# Interface mutations in a minibinder against a pentatricopeptide repeat protein

The target is a pentatricopeptide repeat-containing protein from Pentapetalae.

Target sequence: MKHTMAWTSTIIGLAMHGDSEEALQTFKRMQEDASVSPDQITYMGVLCACSHVGLVEEGQRHFTEMRNVYGIEPTIEHCGCMVDLLSMLSWPLRRSREIGRENANPAQCCCLGSSSKWL

Starting binder sequence: SKKEEAYKYLKENVEKARKEVKRYKEYELKKSGEEFEKKIEKEAIKLYQELLIKIIEKIFEILNN

Computed backbone of the complex, before any changes:
Amino acid sequence: MKHTMAWTSTIIGLAMHGDSEEALQTFKRMQEDASVSPDQITYMGVLCACSHVGLVEEGQRHFTEMRNVYGIEPTIEHCGCMVDLLSMLSWPLRRSREIGRENANPAQCCCLGSSSKWL
Amino acid sequence: SKKEEAYKYLKENVEKARKEVKRYKEYELKKSGEEFEKKIEKEAIKLYQELLIKIIEKIFEILNN
């Protein structure tokens, strides 16, 4: 049995190392475990993973879920991550890459790092 | 398209939010002096967070309609 912190650390680690789809699959497995709940930091990893891959619809669903199912109020970091994700609506590459080759640089993820300056 | 409309809304309104927060900080620092700088920065971050949540929710409406 994993605790929330163990799940969260795994999700964040995967997202930071560019394994964003595995991070999202790990989150799905976490949600299937009735003994644990996602927290604020869990959703940082989830939204970061969505942002790296460009999964706008999935990111939208998770942001809404965070607020409405789990009662977690978005932090400035969650909001910044969503802004980054939503800015990808202008990218033609996203349209041609619905699945697969997402090579976001995890060291550049402002949602998870100290460089997540709000302005 | 809905995606183009959402992106235009995001671009325009995030920039407006940044300018509003910057103006708030400048006004409060001038009025209060520098000794309250940390408090004013915290309040500015909270204002920006609130504005961003509103923008994000509006974009969800645009994309879902």

All structures and outcomes described here are computational predictions, and none has been tested by experiment.

## The polar contact at target R67 and the patch around target W118

The first design carries E57D, in the binder's second helix, where E57 forms a salt bridge with target R67. The mutation has essentially no effect on predicted binding, and the starting binder remains the current lead. D57 still pairs with R67, which suggests that the long, flexible arginine can accommodate a shorter acid.

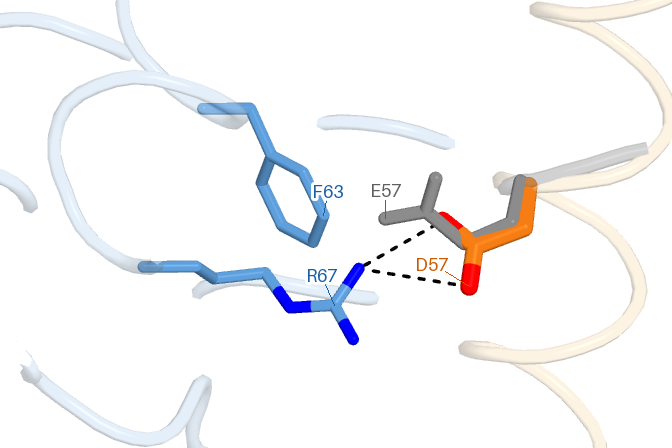
E57D beside target F63 and R67, with the old side chain in gray, the new one in orange and target residues in blue. These views use one predicted model apiece and draw its polar contacts as dashes; only those that persist from model to model count as bonds in the text.

R18Q replaces an arginine in the first helix that rests against target L119. When it is introduced into the current lead, predicted binding holds steady, and the mutation is not kept. Q18 only grazes target W118, so the arginine's contact with L119 appears to contribute little in this background.

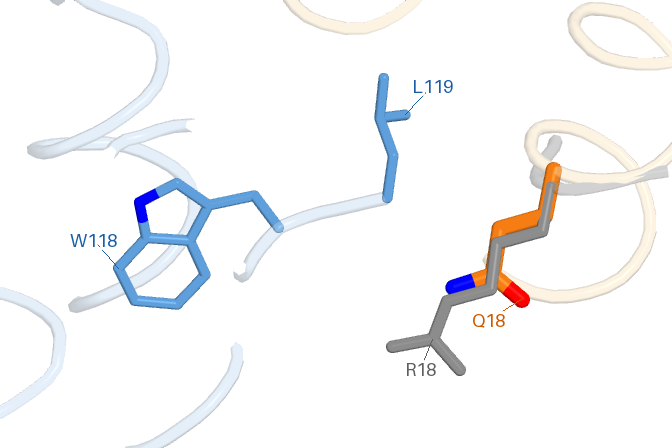
R18Q, shown with target W118 and L119.

E57W puts a large aromatic group in place of the glutamate paired with target R67. If it is built into the binder, the target is expected to find an essentially unchanged partner, so the current lead stands. W57 gives up the salt bridge and lies against target F63 and T64. Either the new packing offsets the loss, or neither interaction matters much.

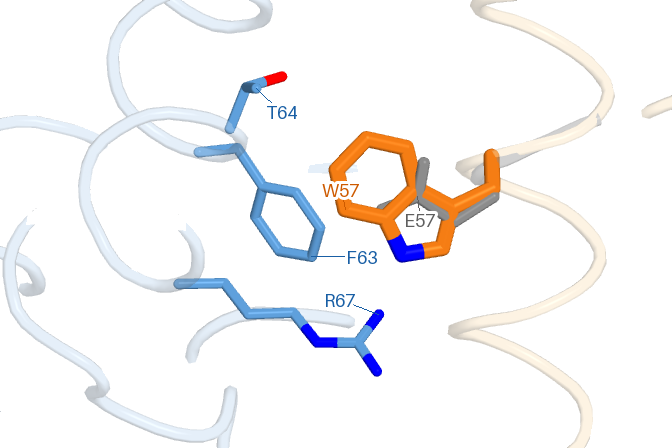
E57W, shown with target F63, T64 and R67.

K3E/Y48L alters both helices. Binder K3 touches target L89, while binder Y48 sits against target I76, W118 and L119 and donates a hydrogen bond to the W118 backbone. With this pair, predicted binding improves, and the design becomes the current lead.

E3 still touches L89, and L48 retains I76 and W118. Binder R18 now packs against target W118 and hydrogen-bonds to the backbone of target K117, while binder Q49 loses target I76. The smaller leucine may let the end of the target chain settle closer to R18, although neither mutation is examined alone.

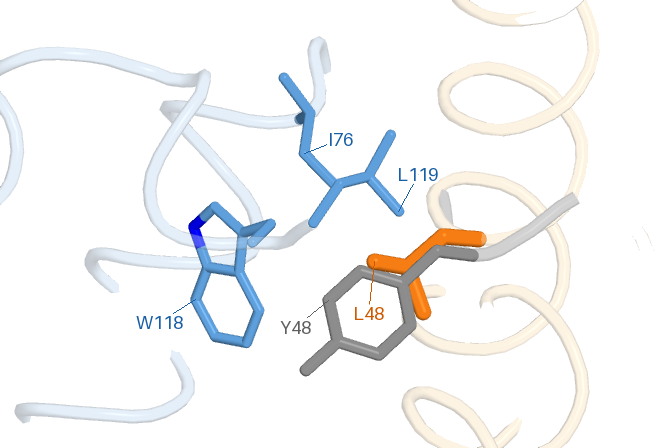
Y48L, shown with target I76, W118 and L119.

R18D reverses the charge of that arginine, which in the current lead lies against target W118 and hydrogen-bonds to the backbone of target K117 and W118. The predicted effect on binding is downward, and R18 stays. D18 scarcely reaches W118. A short acid cannot donate hydrogen bonds to backbone carbonyls and may be repelled by them, which could explain the contrast with the uncharged glutamine tried before these bonds appear.

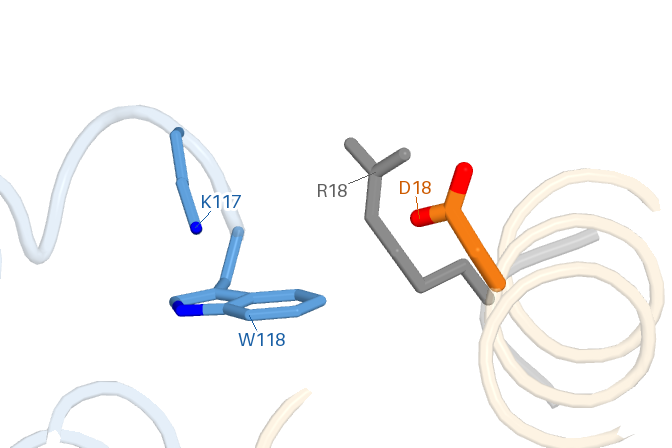
R18D, shown with target K117 and W118.

## The central hydrophobic face and its borders

Q49M/E57W changes two polar residues of the second helix. Q49 hydrogen-bonds to the backbone of target P74 and touches target T75, and E57 pairs with target R67. When both mutations enter the current lead, modelled binding declines, and they are set aside.

M49 contacts target T75 and I76 but makes no hydrogen bond, and W57 touches target T64. Hydrogen bonds from binder R18 to target W118 and from binder N64 to target Q60 also disappear. Since E57W alone is neutral in the starting binder, the lost bond to P74 is a plausible cause, though the backgrounds differ.

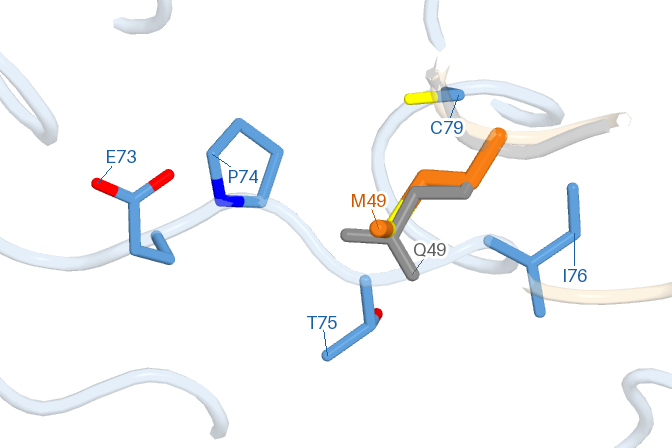
Q49M, shown with target E73, P74, T75, I76 and C79.

I59L/F60L exchanges neighboring hydrophobic residues of the binder: I59 meets target L86, and F60 spans target Q60, F63 and M82. If both become leucine, the target is predicted to find a far looser partner, and the current lead is retained.

L59 still meets L86, but L60 reaches only Q60. Binder Q49 regains target I76, whereas binder E3 leaves target L89 and binder R18 loses its bond to target K117. Leucine probably cannot cover the nonpolar surface that the phenyl ring occupies, although I59L may share the cost.

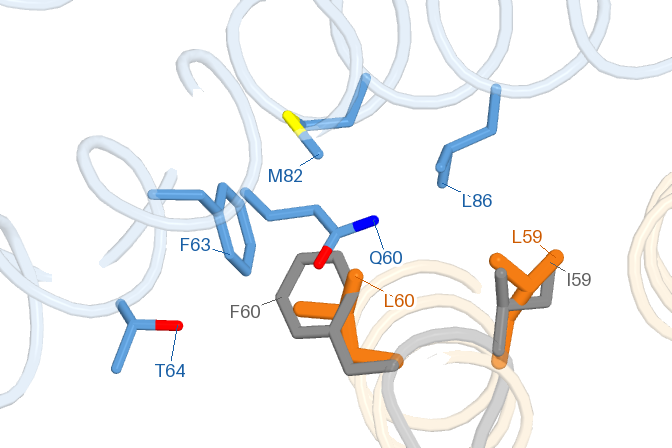
F60L and I59L, shown with target Q60, F63, T64, M82 and L86.

Y7K/I53E places a charge in each helix. Binder Y7 lies over target S87 and S90, and binder I53 over target P74 and C79. With these mutations, computed binding weakens, and neither is carried forward.

K7 only brushes target L86, S87 and L89. E53 keeps P74 and forms a salt bridge with target R67, but it loses C79 and sits near the like charge of target E73. Binder E3 and R18 also lose contacts. Lost packing and repulsion seem to outweigh the new ion pair.

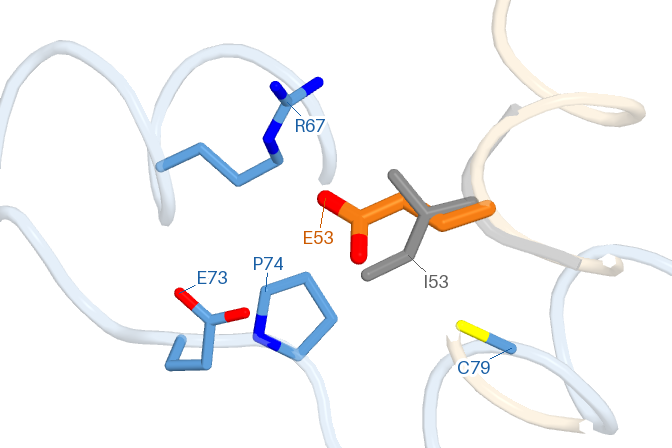
I53E, shown with target R67, E73, P74 and C79.

L10V/E57K shortens the leucine that fits against target V83, L86 and S87, and reverses the charge facing target R67. Predicted binding moves sharply downward, and the design is dropped. No reliable bound arrangement emerges, so there are no contacts to interpret. Valine may leave a gap, and lysine may repel R67, but the two effects cannot be separated.

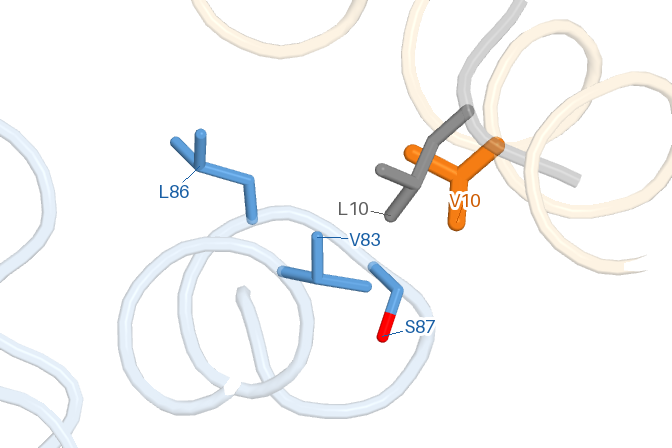
L10V, shown with target V83, L86 and S87.

L52Q acts on the middle of the second helix, where L52 contacts target C79 and W118. When it is introduced, predicted binding declines steeply, and L52 stays. Again the complex cannot be modelled with confidence, but here a single mutation is responsible. The likely reason is the cost of burying a polar amide among nonpolar side chains that offer it few hydrogen-bonding partners.

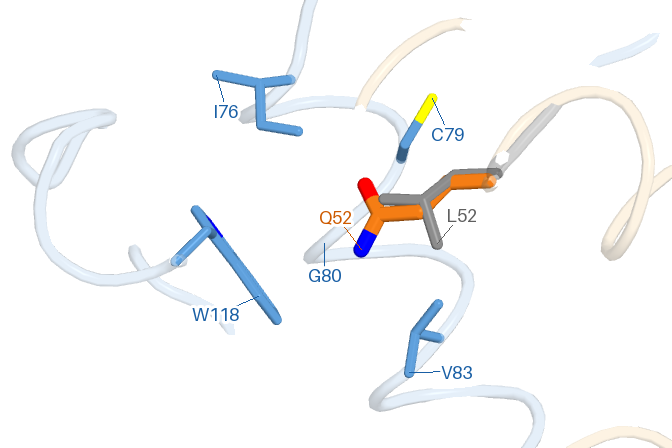
L52Q, shown with target I76, C79, G80, V83 and W118.

## The loop at target E73 and the aromatic contacts

K8I/Q49K changes a first-helix lysine that has no persistent target contact, together with the glutamine that bonds to the backbone of target P74 and touches target T75. If the pair is engineered into the binder, the target is expected to find a tighter partner, and this design becomes the current lead.

K49 preserves the glutamine's contacts, packs against target I76 and adds a salt bridge with target E73. I8 makes no lasting contact, and binder R18 loses its bond to the target W118 backbone. Lysine plausibly suits this loop because it both donates a hydrogen bond and complements the nearby acid, though an indirect contribution from K8I remains possible.

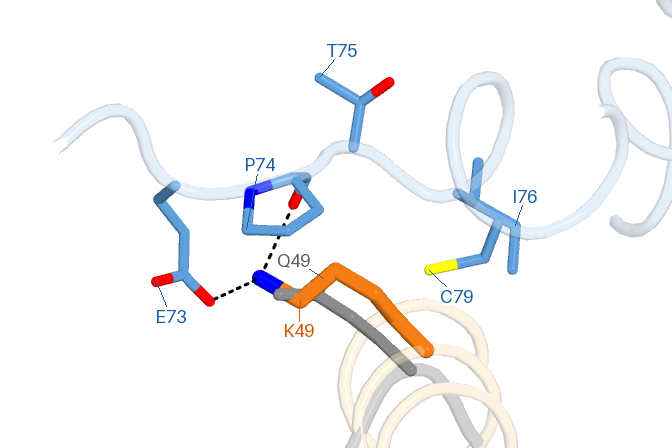
Q49K, shown with target E73, P74, T75, I76 and C79.

Y7G/F60I removes two aromatic rings from the binder, one lying on target S87 and S90 and the other on target Q60, F63 and M82. With this pair, predicted binding weakens, and the current lead is unchanged.

G7 makes a backbone hydrogen bond to S90, I60 touches only Q60, and binder L10 loses target V83. Like leucine, isoleucine at position 60 misses F63 and M82, and glycine may also destabilize the first helix. Either could account for the decline.

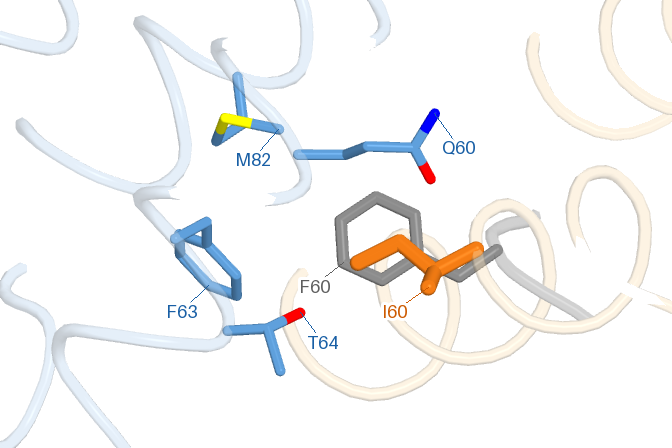
F60I, shown with target Q60, F63, T64 and M82.

Y7F/K49M removes the hydroxyl from the ring beside target S87 and S90, and replaces the lysine that engages target E73, P74, T75 and I76. The computed effect on binding is strongly downward, and the pair is discarded.

F7 keeps the tyrosine's contacts. M49 retains T75 and I76 but forms neither the salt bridge nor the backbone hydrogen bond, and new contacts from binder R18 and L48 to target W118 and L119, respectively, do not appear to compensate. Both designs containing M49 fare worse, which points to a need for polar interactions here, although neither isolates the mutation.

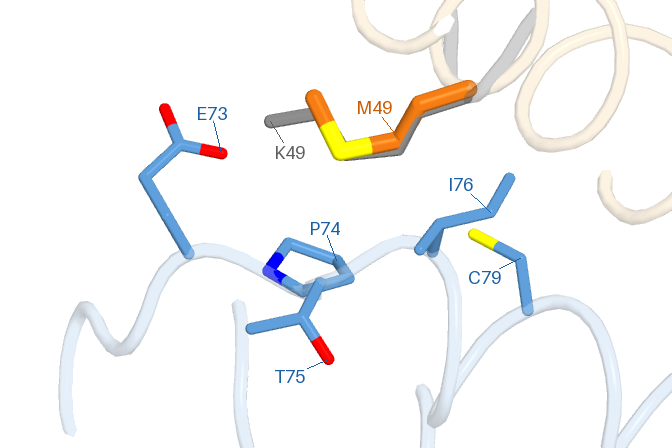
K49M, shown with target E73, P74, T75, I76 and C79.

R18M/I53K replaces an arginine that by now only skims target W118 and L119, and the isoleucine that covers target P74 and C79. When these mutations are introduced, modelled binding falls markedly, and neither is kept.

M18 packs against W118. K53 retains P74 and C79 and pairs with target E73, but lies close to the positive charge of target R67. This mirrors I53E: between R67 and E73, either charge meets a repelling neighbor. An uncharged residue therefore seems preferable, with the caveat that both substitutions come alongside another mutation.

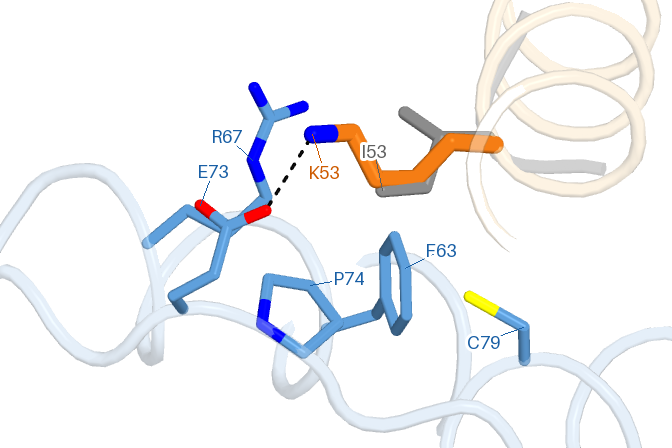
I53K, shown with target F63, R67, E73, P74 and C79.

## The periphery near target L119 and L89

E41D shortens a second-helix glutamate that makes only glancing contact with target S116. If it is built into the binder, the target is predicted to find a tighter partner, and the design becomes the current lead. D41 rests against target L119. With the charge unchanged, a closer local fit is a reasonable inference, although so modest a contact does not fully explain the gain.

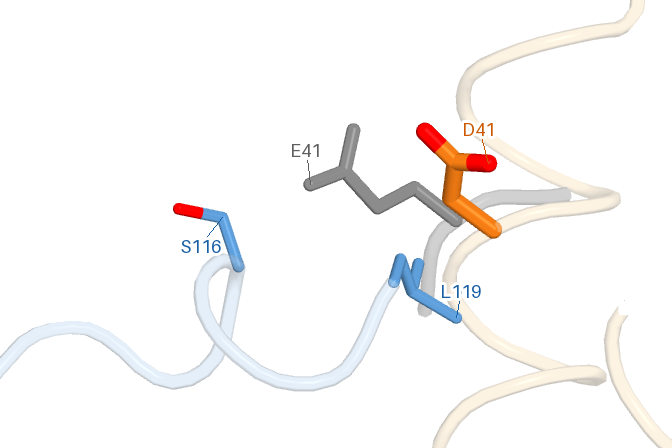
E41D, shown with target S116 and L119.

E3N/E57H replaces two binder glutamates, one touching target L89 and the other paired with target R67. With these mutations, predicted binding holds steady, and the current lead stands. N3 keeps the contact with L89, while H57 only grazes target F63 and R67. Neither negative charge appears to be essential.

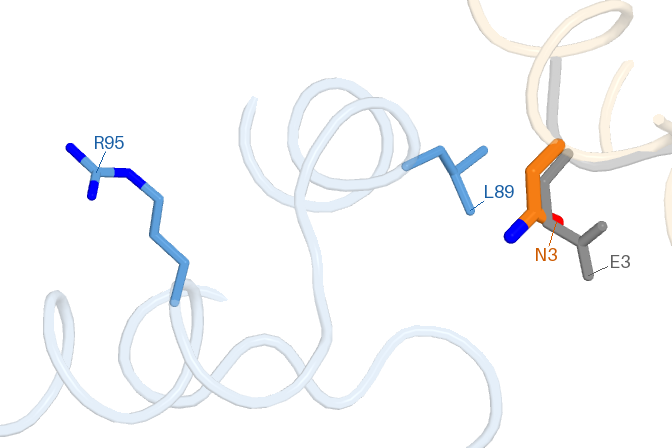
E3N, shown with target L89 and R95.

## The interface as a whole

The best design overall carries K3E/K8I/E41D/Y48L/Q49K. It is predicted to bind far better than the starting binder, and its interface is modelled with confidence.

Final binder sequence: SKEEEAYIYLKENVEKARKEVKRYKEYELKKSGEEFEKKIDKEAIKLLKELLIKIIEKIFEILNN

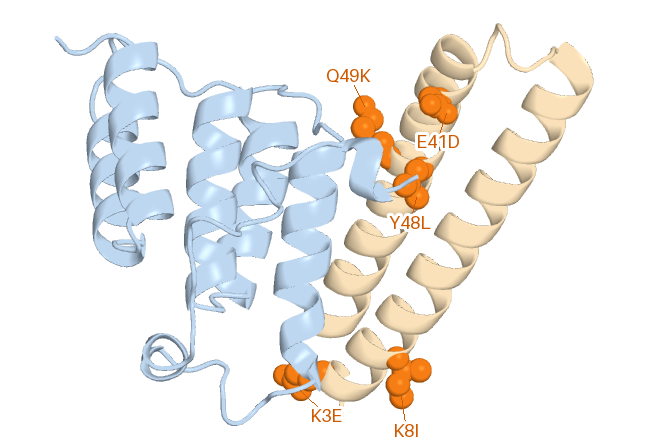
The final complex, with the target in pale blue, the binder in pale orange and side chains that differ from the start as orange spheres.

The predictions favor a continuous nonpolar face, in which binder L10, L48, L52, I53, I56, I59 and F60 cover target F63, I76, C79, M82, V83, L86 and W118. The evidence is most direct for a hydrophobic residue at position 52. Paired mutations suggest aromatic rings at binder positions 7 and 60, leucine at 10 and 48, and an uncharged hydrophobic side chain at 53. Around this face, the predictions favor lysine at binder position 49, reaching both target E73 and the P74 backbone, and aspartate at 41, beside target L119.

Binder positions 3 and 57 accept several side chains, although lysine at 57 remains suspect. The changes to avoid, on these predictions, are a polar residue at 52 and aspartate at 18, and probably also either charge at 53, an aliphatic replacement for the ring at 60, and a side chain at 49 that cannot donate a hydrogen bond.